The target is a cytoplasmic protein, possibly a single domain of it.

Target sequence: MLPLSSAVWRRLQRSPFRRRFQLSDAEWHYLQTKGWPQVLNHARDFIDTRLAPARISYDGRQTPMRGHPVFVAQHATATCCRSCLEKWHHIPRGRALSGGEKLYILALLAHWLAAQTPR

Starting minibinder sequence: MSKKSRAERRRELQREWEEVERELGEVLNEGARLFALLESTSSEEVKRRLSAALRELYRKAQRILERHAAQ

Structure prediction before any mutation:
Amino acid sequence: MLPLSSAVWRRLQRSPFRRRFQLSDAEWHYLQTKGWPQVLNHARDFIDTRLAPARISYDGRQTPMRGHPVFVAQHATATCCRSCLEKWHHIPRGRALSGGEKLYILALLAHWLAAQTPR
Amino acid sequence: MSKKSRAERRRELQREWEEVERELGEVLNEGARLFALLESTSSEEVKRRLSAALRELYRKAQRILERHAAQ
């Protein structure tokens, strides 16, 4: 797992916009009801289908703002669109995500979600 | 249907996380190791091999998550 002390994590925590994302009670209930394996498998599917393709006709609008815990995690970790991936994680757009890049994104999402405290 | 306390739900979720993290953590740790090697090499052949290995690790993560979700 990526450690909380990584440089990118520190940058995200200093961002007023990114650090304000927290799971709502409904999103937390969704995580508790579905469980970790299903929620992380949803994250993998969102990465594969919404982020990974080389061409995305509506970049910047790939991830809903709320509803699913993974969507909140994506906004909190700046993995919500290819523009954010390029700006925050130096993952170039214009080509499909590599296997290593997908693993990196999945680890960030898992780490962020695991660090959340129920309200 | 019994209504669990907030603390009980938190503990159950933490235990589930630890179970999944045991297997998934191994894949993510290996991925980080291979990713570091990929960044440190100038050989295009080695880069291709590491990229293929990382792709297979991602598929392994998929299989781990699907197996746990089926239970």
């Amino acid at each position: 797992m990526l450690p909380l002390s990584s440089a990118v994590w520190r940058r995200l925590q200093r961002s007023p916009f990114r650090r304000r994302f927290q799971l709502s009670d409904a999103e937390w209930h969704y995580l508790q009801t579905k469980g970790w394996p299903q929620v992380l498998n949803h994250a993998r599917d969102f990465i594969d289908t919404r982020l990974a393709p080389a061409r995305i006709s509506y970049d910047g609008r790939q991830t809903p703002m709320r509803g699913h815990p993974v969507f909140v995690a994506q906004h909190a970790t700046a993995t919500c669109c290819r523009s954010c991936l390029e700006k925050w994680h130096h993952i170039p757009r214009g080509r499909a995500l590599s296997g290593g890049e997908k693993l990196y994104i999945l680890a960030l999402l898992a780490h962020w979600l695991a660090a959340q405290t129920p309200r | 249907m019994s209504k669990k306390s907030r603390a009980e739900r938190r503990r159950e979720l933490q235990r589930e996380w630890e179970e999944v993290e045991r297997e998934l953590g191994e894949v993510l740790n290996e991925g980080a190791r291979l990713f570091a090697l990929l960044e440190s090499t100038s050989s295009e052949e080695v880069k291709r091999r590491l990229s293929a290995a990382l792709r297979e690790l991602y598929r392994k993560a998929q299989r781990i998550l699907e197996r746990h979700a089926a239970q």

All structures, and all gains and losses described here, were computational estimates rather than measurements.

The first mutant carried p.Phe35Tyr, in binder helix 1; relative to the starting design, predicted binding improved. Phe35 had rested against the target's Gly100, and tyrosine also reached its Glu101 and Tyr104. The hydroxyl may have suited these more polar neighbours, although no hydrogen bond appeared. Tyr35 was carried forward.

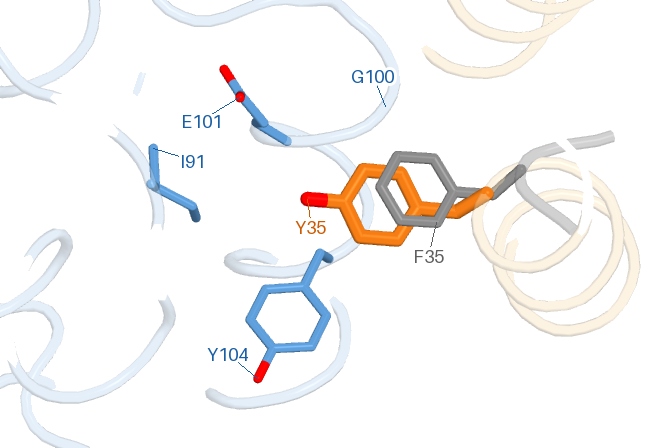
The p.Phe35Tyr substitution beside target Ile91, Gly100, Glu101 and Tyr104, with the old side chain gray, the new one orange and target residues blue. Dashes in these pictures mark polar contacts in a single prediction; the text follows the consensus of the predictions, so the two can differ.

I'd call the combination of p.Arg6Tyr, p.Val20Ala and p.Glu66Asp a heavy loser in predicted binding against the best design so far. The mutant could not be placed reliably on the target. Binder Arg6 had made no lasting contact, but Val20 in helix 1 had leaned on target Pro37, and Glu66 in helix 2 had formed a salt bridge with target Arg44. Shortening either side chain could have put its partner out of reach.

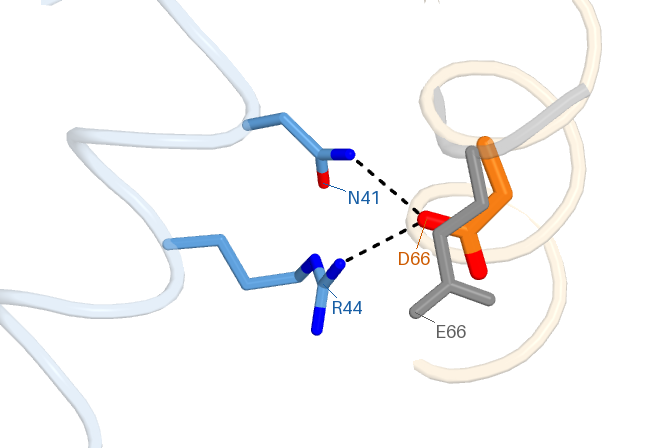
The p.Glu66Asp substitution with target Asn41 and Arg44.

From what the model said, p.Glu21Arg with p.Leu28Ala, both in helix 1, likely diminished binding greatly. No dependable binding arrangement emerged. Binder Glu21 had hydrogen-bonded to the backbone of target Met1, while Leu28 had nestled against target Leu2, Leu106 and Ala107. Alanine would cover little of that hydrophobic patch, though the charge reversal may also have mattered.

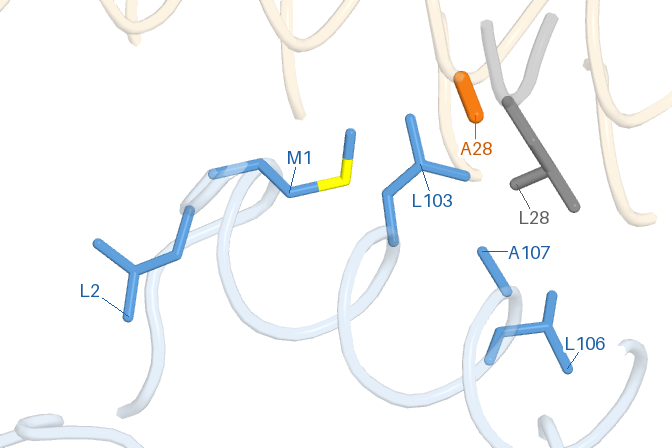
The p.Leu28Ala substitution with target Met1, Leu2, Leu103, Leu106 and Ala107.

Together, p.Gly25Pro, p.Tyr35Phe and p.His68Gln left the binder's predicted hold much looser than that of the best design so far. The contacts did not explain it: binder residues 35 and 68 kept their partners, and residue 25 had no stable partner before or after. Proline lacks a backbone amide hydrogen and may have disturbed helix 1, but it was not tested separately.

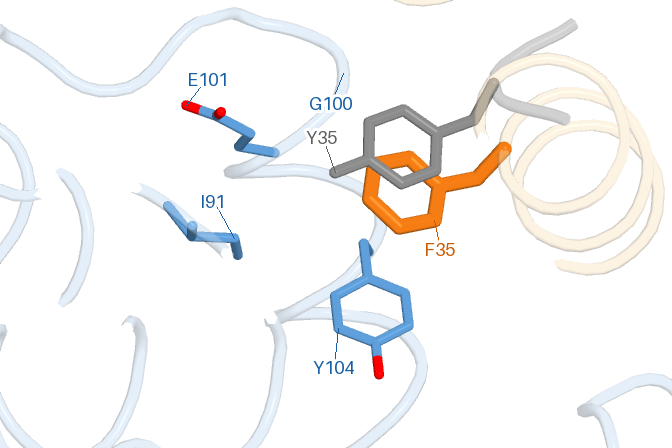
The p.Tyr35Phe substitution with target Ile91, Gly100, Glu101 and Tyr104.

The mutant with p.Arg10Leu, p.Glu21Phe and p.Glu39Gln, all in helix 1, was a keeper, predicted to bind better. Binder Arg10 had only grazed target Gln32, whereas leucine settled against target Pro118, a natural nonpolar partner. Phe21 gave up glutamate's hydrogen bond to target Met1 without finding a steady replacement, and residue 39 had no lasting contact in either form. None could be credited individually, and all three were carried forward.

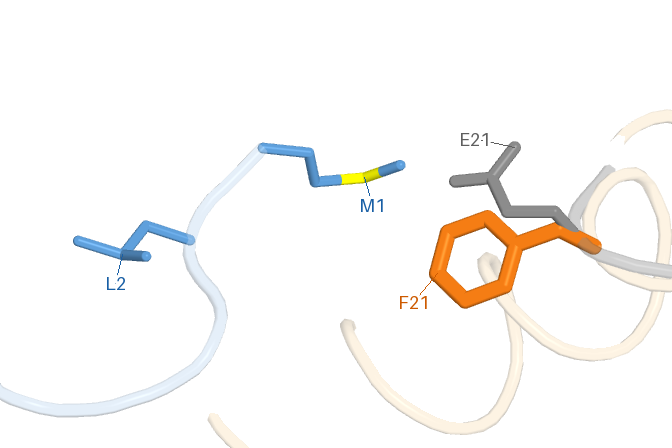
The p.Glu21Phe substitution with target Met1 and Leu2.

The predicted outcome for p.Trp17Asn with p.Gln62Ile, compared with the best design so far, was a large loss. The binder's position became uncertain. Its Trp17, in helix 1, had lain against target Trp36, Ala110 and Ala114, a nonpolar surface that a small amide would fill poorly. In helix 2, isoleucine removed the polar group that Gln62 had offered beside target Arg44.

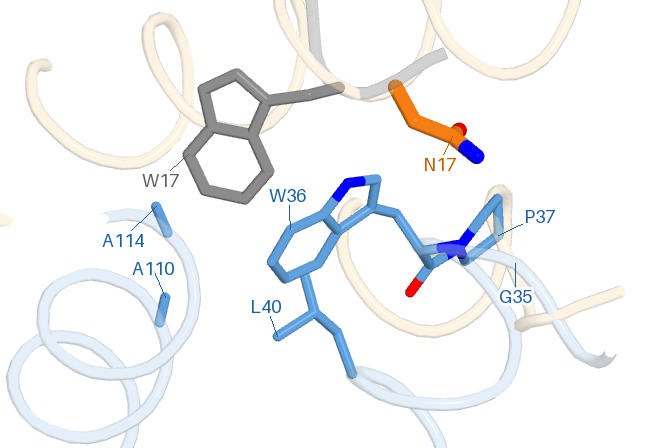
The p.Trp17Asn substitution, laid onto the earlier design's pose, with target Gly35, Trp36, Pro37, Leu40, Ala110 and Ala114.

Next came p.Glu16Leu with p.Tyr35Phe; predicted binding deteriorated sharply. The model found no convincing placement. Binder Glu16, in helix 1, had fitted against target Gly35, Trp36 and Pro37 and hydrogen-bonded to the Trp36 backbone. A leucine side chain cannot make that bond, which was a plausible cause, though the hydroxyl at binder position 35 disappeared too.

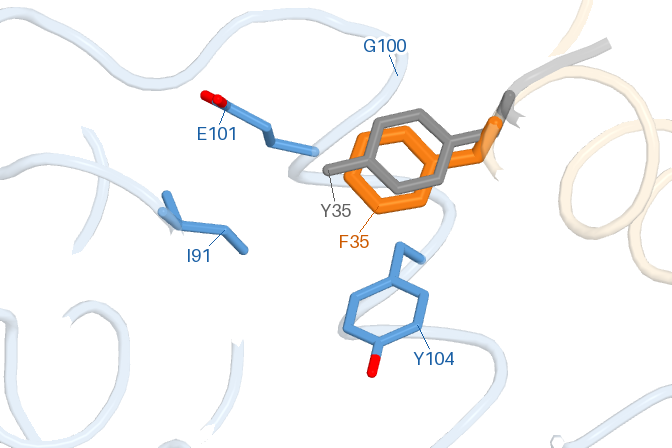
The p.Tyr35Phe substitution with target Ile91, Gly100, Glu101 and Tyr104.

I'd call p.Leu57Ile with p.Tyr58Lys, neighbours in helix 2, a loser for predicted binding by a wide margin. This mutant also lacked a trustworthy pose. Binder Leu57 had only brushed target Leu103, but Tyr58 had sat among target Arg44, Asp48, Lys102 and Leu103, hydrogen-bonding to Asp48. Lysine removed the ring and may have brought positive charge too close to Arg44 and Lys102.

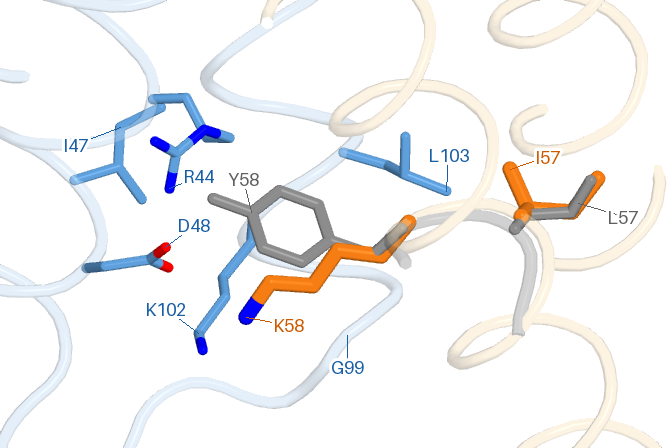
The p.Tyr58Lys and p.Leu57Ile substitutions, laid onto the earlier design's pose, with target Arg44, Ile47, Asp48, Gly99, Lys102 and Leu103.

According to the model, p.Trp17Asn, p.Arg55Glu and p.Gln62Asn together likely weakened binding. Binder Asn17 still touched target Trp36 but no longer Ala110 or Ala114, and nearby binder Glu16 lost its backbone hydrogen bond and its contact with target Gly35. In helix 2, Glu55 hydrogen-bonded to the backbone of target Gly99, which arginine had only skimmed, and Asn62 added a hydrogen bond to target Arg44. These polar gains apparently could not make up for the lost packing.

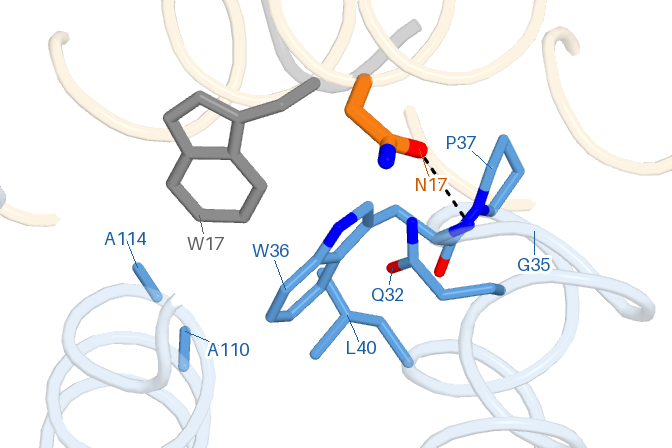
The p.Trp17Asn substitution with target Gln32, Gly35, Trp36, Pro37, Leu40, Ala110 and Ala114.

On its own, p.Tyr58His left the modelled grip far looser than that of the best design so far. The smaller ring kept target Lys102 and picked up Gly99, but lost Arg44, Leu103 and the hydrogen bond to Asp48. In this setting, histidine seemed unable to span the site that tyrosine had occupied.

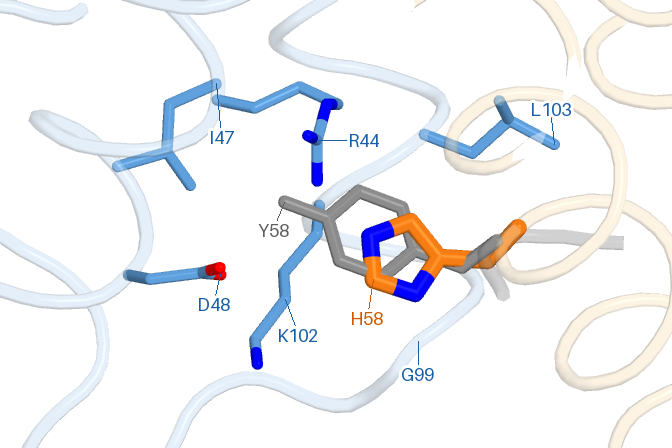
The p.Tyr58His substitution with target Arg44, Ile47, Asp48, Gly99, Lys102 and Leu103.

The p.Leu13Arg mutant was dropped, with far worse predicted binding. Binder Leu13, in helix 1, had rested on target Gln32 and Trp36. Arginine hydrogen-bonded to the backbone of target Gln32 and Thr33 and touched Gly35, but abandoned Trp36. Binder Leu10 also lost target Pro118, and Trp17 lost target Ala110. The new hydrogen bonds seemed a poor exchange for hydrophobic contact along the helix.

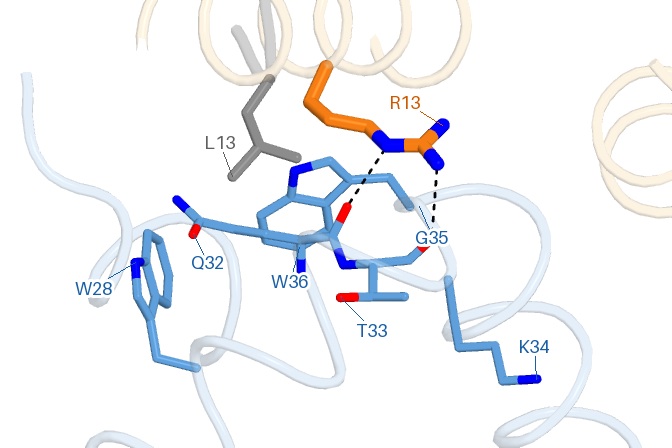
The p.Leu13Arg substitution with target Trp28, Gln32, Thr33, Lys34, Gly35 and Trp36.

For p.Tyr58Glu with p.His68Trp, the computed outcome against the best design so far was a steep loss. Binder Glu58 formed a salt bridge with target Lys102, but lost Arg44 and Leu103 and sat near the negative charge of Asp48, which probably repelled it. Trp68, late in helix 2, simply kept histidine's contact with target Pro37. A new hydrogen bond from binder Arg6 to the backbone of target Arg119 did not rescue the mutant.

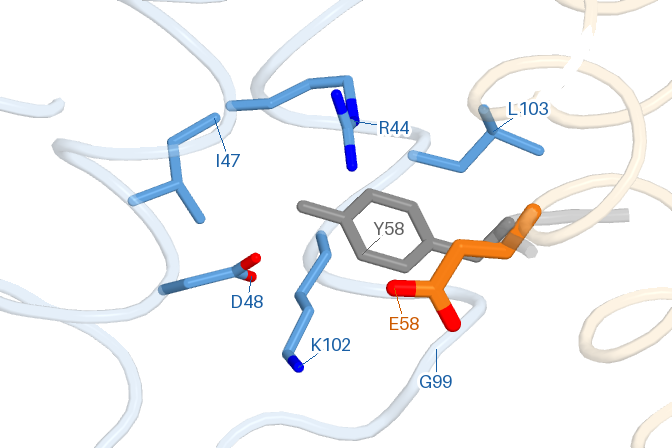
The p.Tyr58Glu substitution with target Arg44, Ile47, Asp48, Gly99, Lys102 and Leu103.

Another mutant paired p.Arg9Tyr with p.Glu66Leu; predicted binding fell steeply. Binder Tyr9, in helix 1, met target Gln32 more fully than arginine had, and Leu28 gained target Leu103. Leu66, however, hardly reached target Asn41 and Arg44. Losing glutamate's salt bridge to Arg44 was the likelier cause, although the substitutions were not separated.

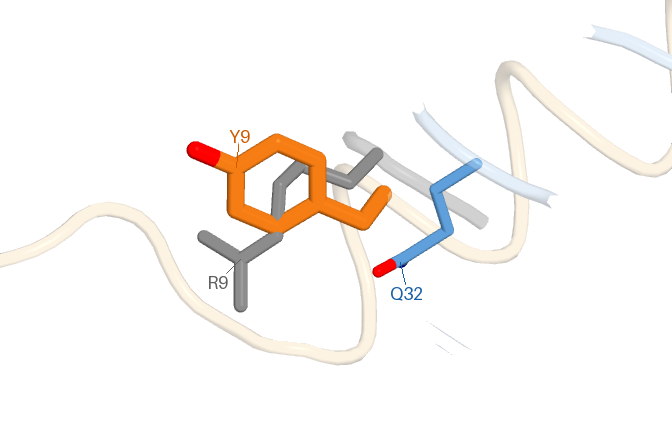
The p.Arg9Tyr substitution with target Gln32.

I'd call p.Trp17Asn alone a severe loser in predicted binding. With no other change, the binder no longer adopted a reliable pose. This isolated the importance of its tryptophan, whose broad ring presumably anchored helix 1 on target Trp36, Ala110 and Ala114.

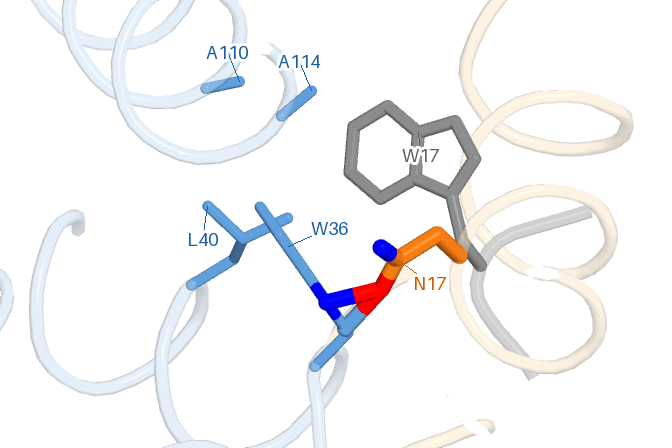
The p.Trp17Asn substitution with target Trp36, Leu40, Ala110 and Ala114.

From what the model said, p.Tyr35Phe with p.Tyr58His likely enhanced binding over the best design so far. Binder Phe35 kept tyrosine's partners and added the hydrophobic target Ile91. His58 again gave up target Arg44 and Asp48, but this time held Leu103 alongside Gly99 and Lys102. Binder Gln39 gained hydrogen bonds to the backbone of target His89 and His90. Binder Leu65 traded packing on target Asn41 for a backbone hydrogen bond, while Ala69 left target Pro37.

Histidine alone had fared badly, and tyrosine had earlier beaten phenylalanine at position 35, so these substitutions depended on their surroundings. Removing the hydroxyl may have let the binder settle slightly differently. Both were carried forward.

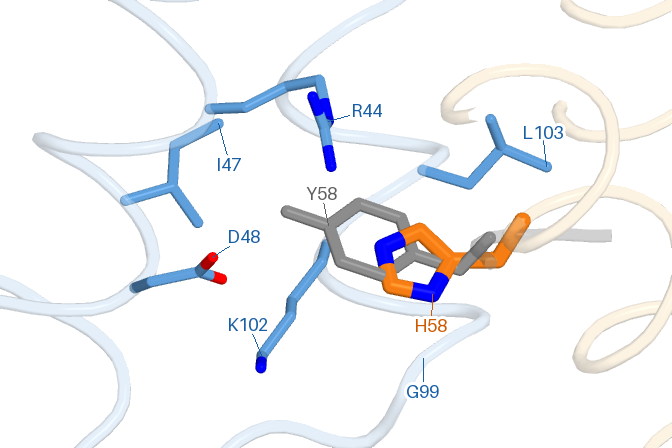
The p.Tyr58His substitution with target Arg44, Ile47, Asp48, Gly99, Lys102 and Leu103.

The combination of p.Gly25Phe, p.Arg55Glu and p.His68Phe left the predicted hold looser than that of the best design so far. Binder Gly25 had scarcely met target Leu2, whereas phenylalanine reached target Ala110, His111 and Ala114. Glu55 gained hydrogen bonds to the backbone of target Gly99 and Gly100, and Phe68 stayed on target Pro37. However, binder Leu10 lost target Pro118, Leu13 lost target Gln32, and Glu16 lost its bond to target Trp36. The added bulk at position 25 may have displaced helix 1.

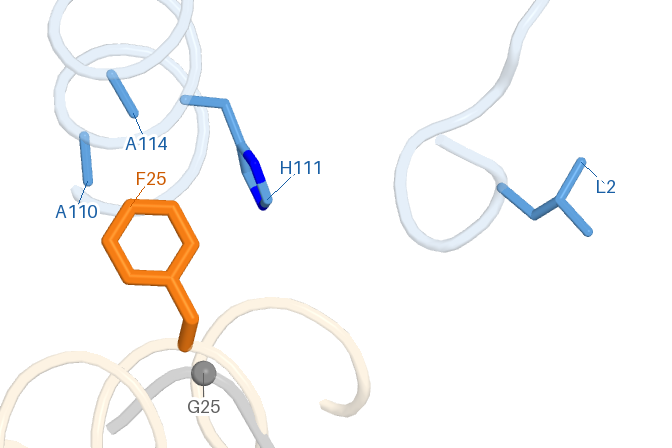
The p.Gly25Phe substitution with target Leu2, Ala110, His111 and Ala114.

The best design overall carried p.Arg10Leu, p.Glu21Phe, p.Glu39Gln and p.Tyr58His, with position 35 back at phenylalanine. It was predicted to bind far better than the starting design, with a confidently modelled interface.

Final sequence: MSKKSRAERLRELQREWEEVFRELGEVLNEGARLFALLQSTSSEEVKRRLSAALRELHRKAQRILERHAAQ

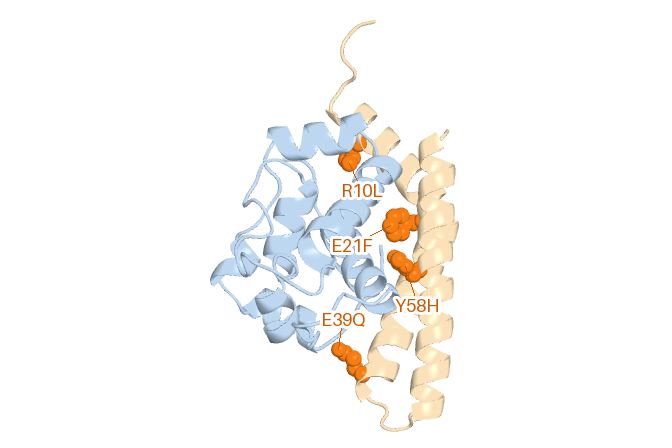
The whole final complex, with the target pale blue, the binder pale orange and side chains that differ from the start as orange spheres.

The predictions favored a hydrophobic face along binder helix 1. Its best-supported anchors were Trp17, on target Trp36, Ala110 and Ala114, and Leu13, on target Leu31, Gln32 and Trp36. In the final complex, binder Leu10, Val20, Phe21 and Leu28 extended that face, with Phe21 now against target Leu2, Leu40 and Ala110. Binder Glu16 and Gln39 supplied hydrogen bonds to the target backbone.

Aromatic rings were favored at binder positions 35, near target Gly100 and Tyr104, and 58, near target Lys102 and Leu103. They were best chosen together, since His58 helped only alongside Phe35. Target Arg44 was met by polar Gln62 and nonpolar Leu65 of the binder. Mutants replacing binder Glu66 fared badly, although its salt bridge was absent from the final interface.

The predictions argued against asparagine at binder position 17 and arginine at 13. Less certainly, because other substitutions came along, they disfavored charge at 58, proline or bulk at 25, and smaller side chains at 20 and 28. New contacts repeatedly failed to pay when established ones were lost.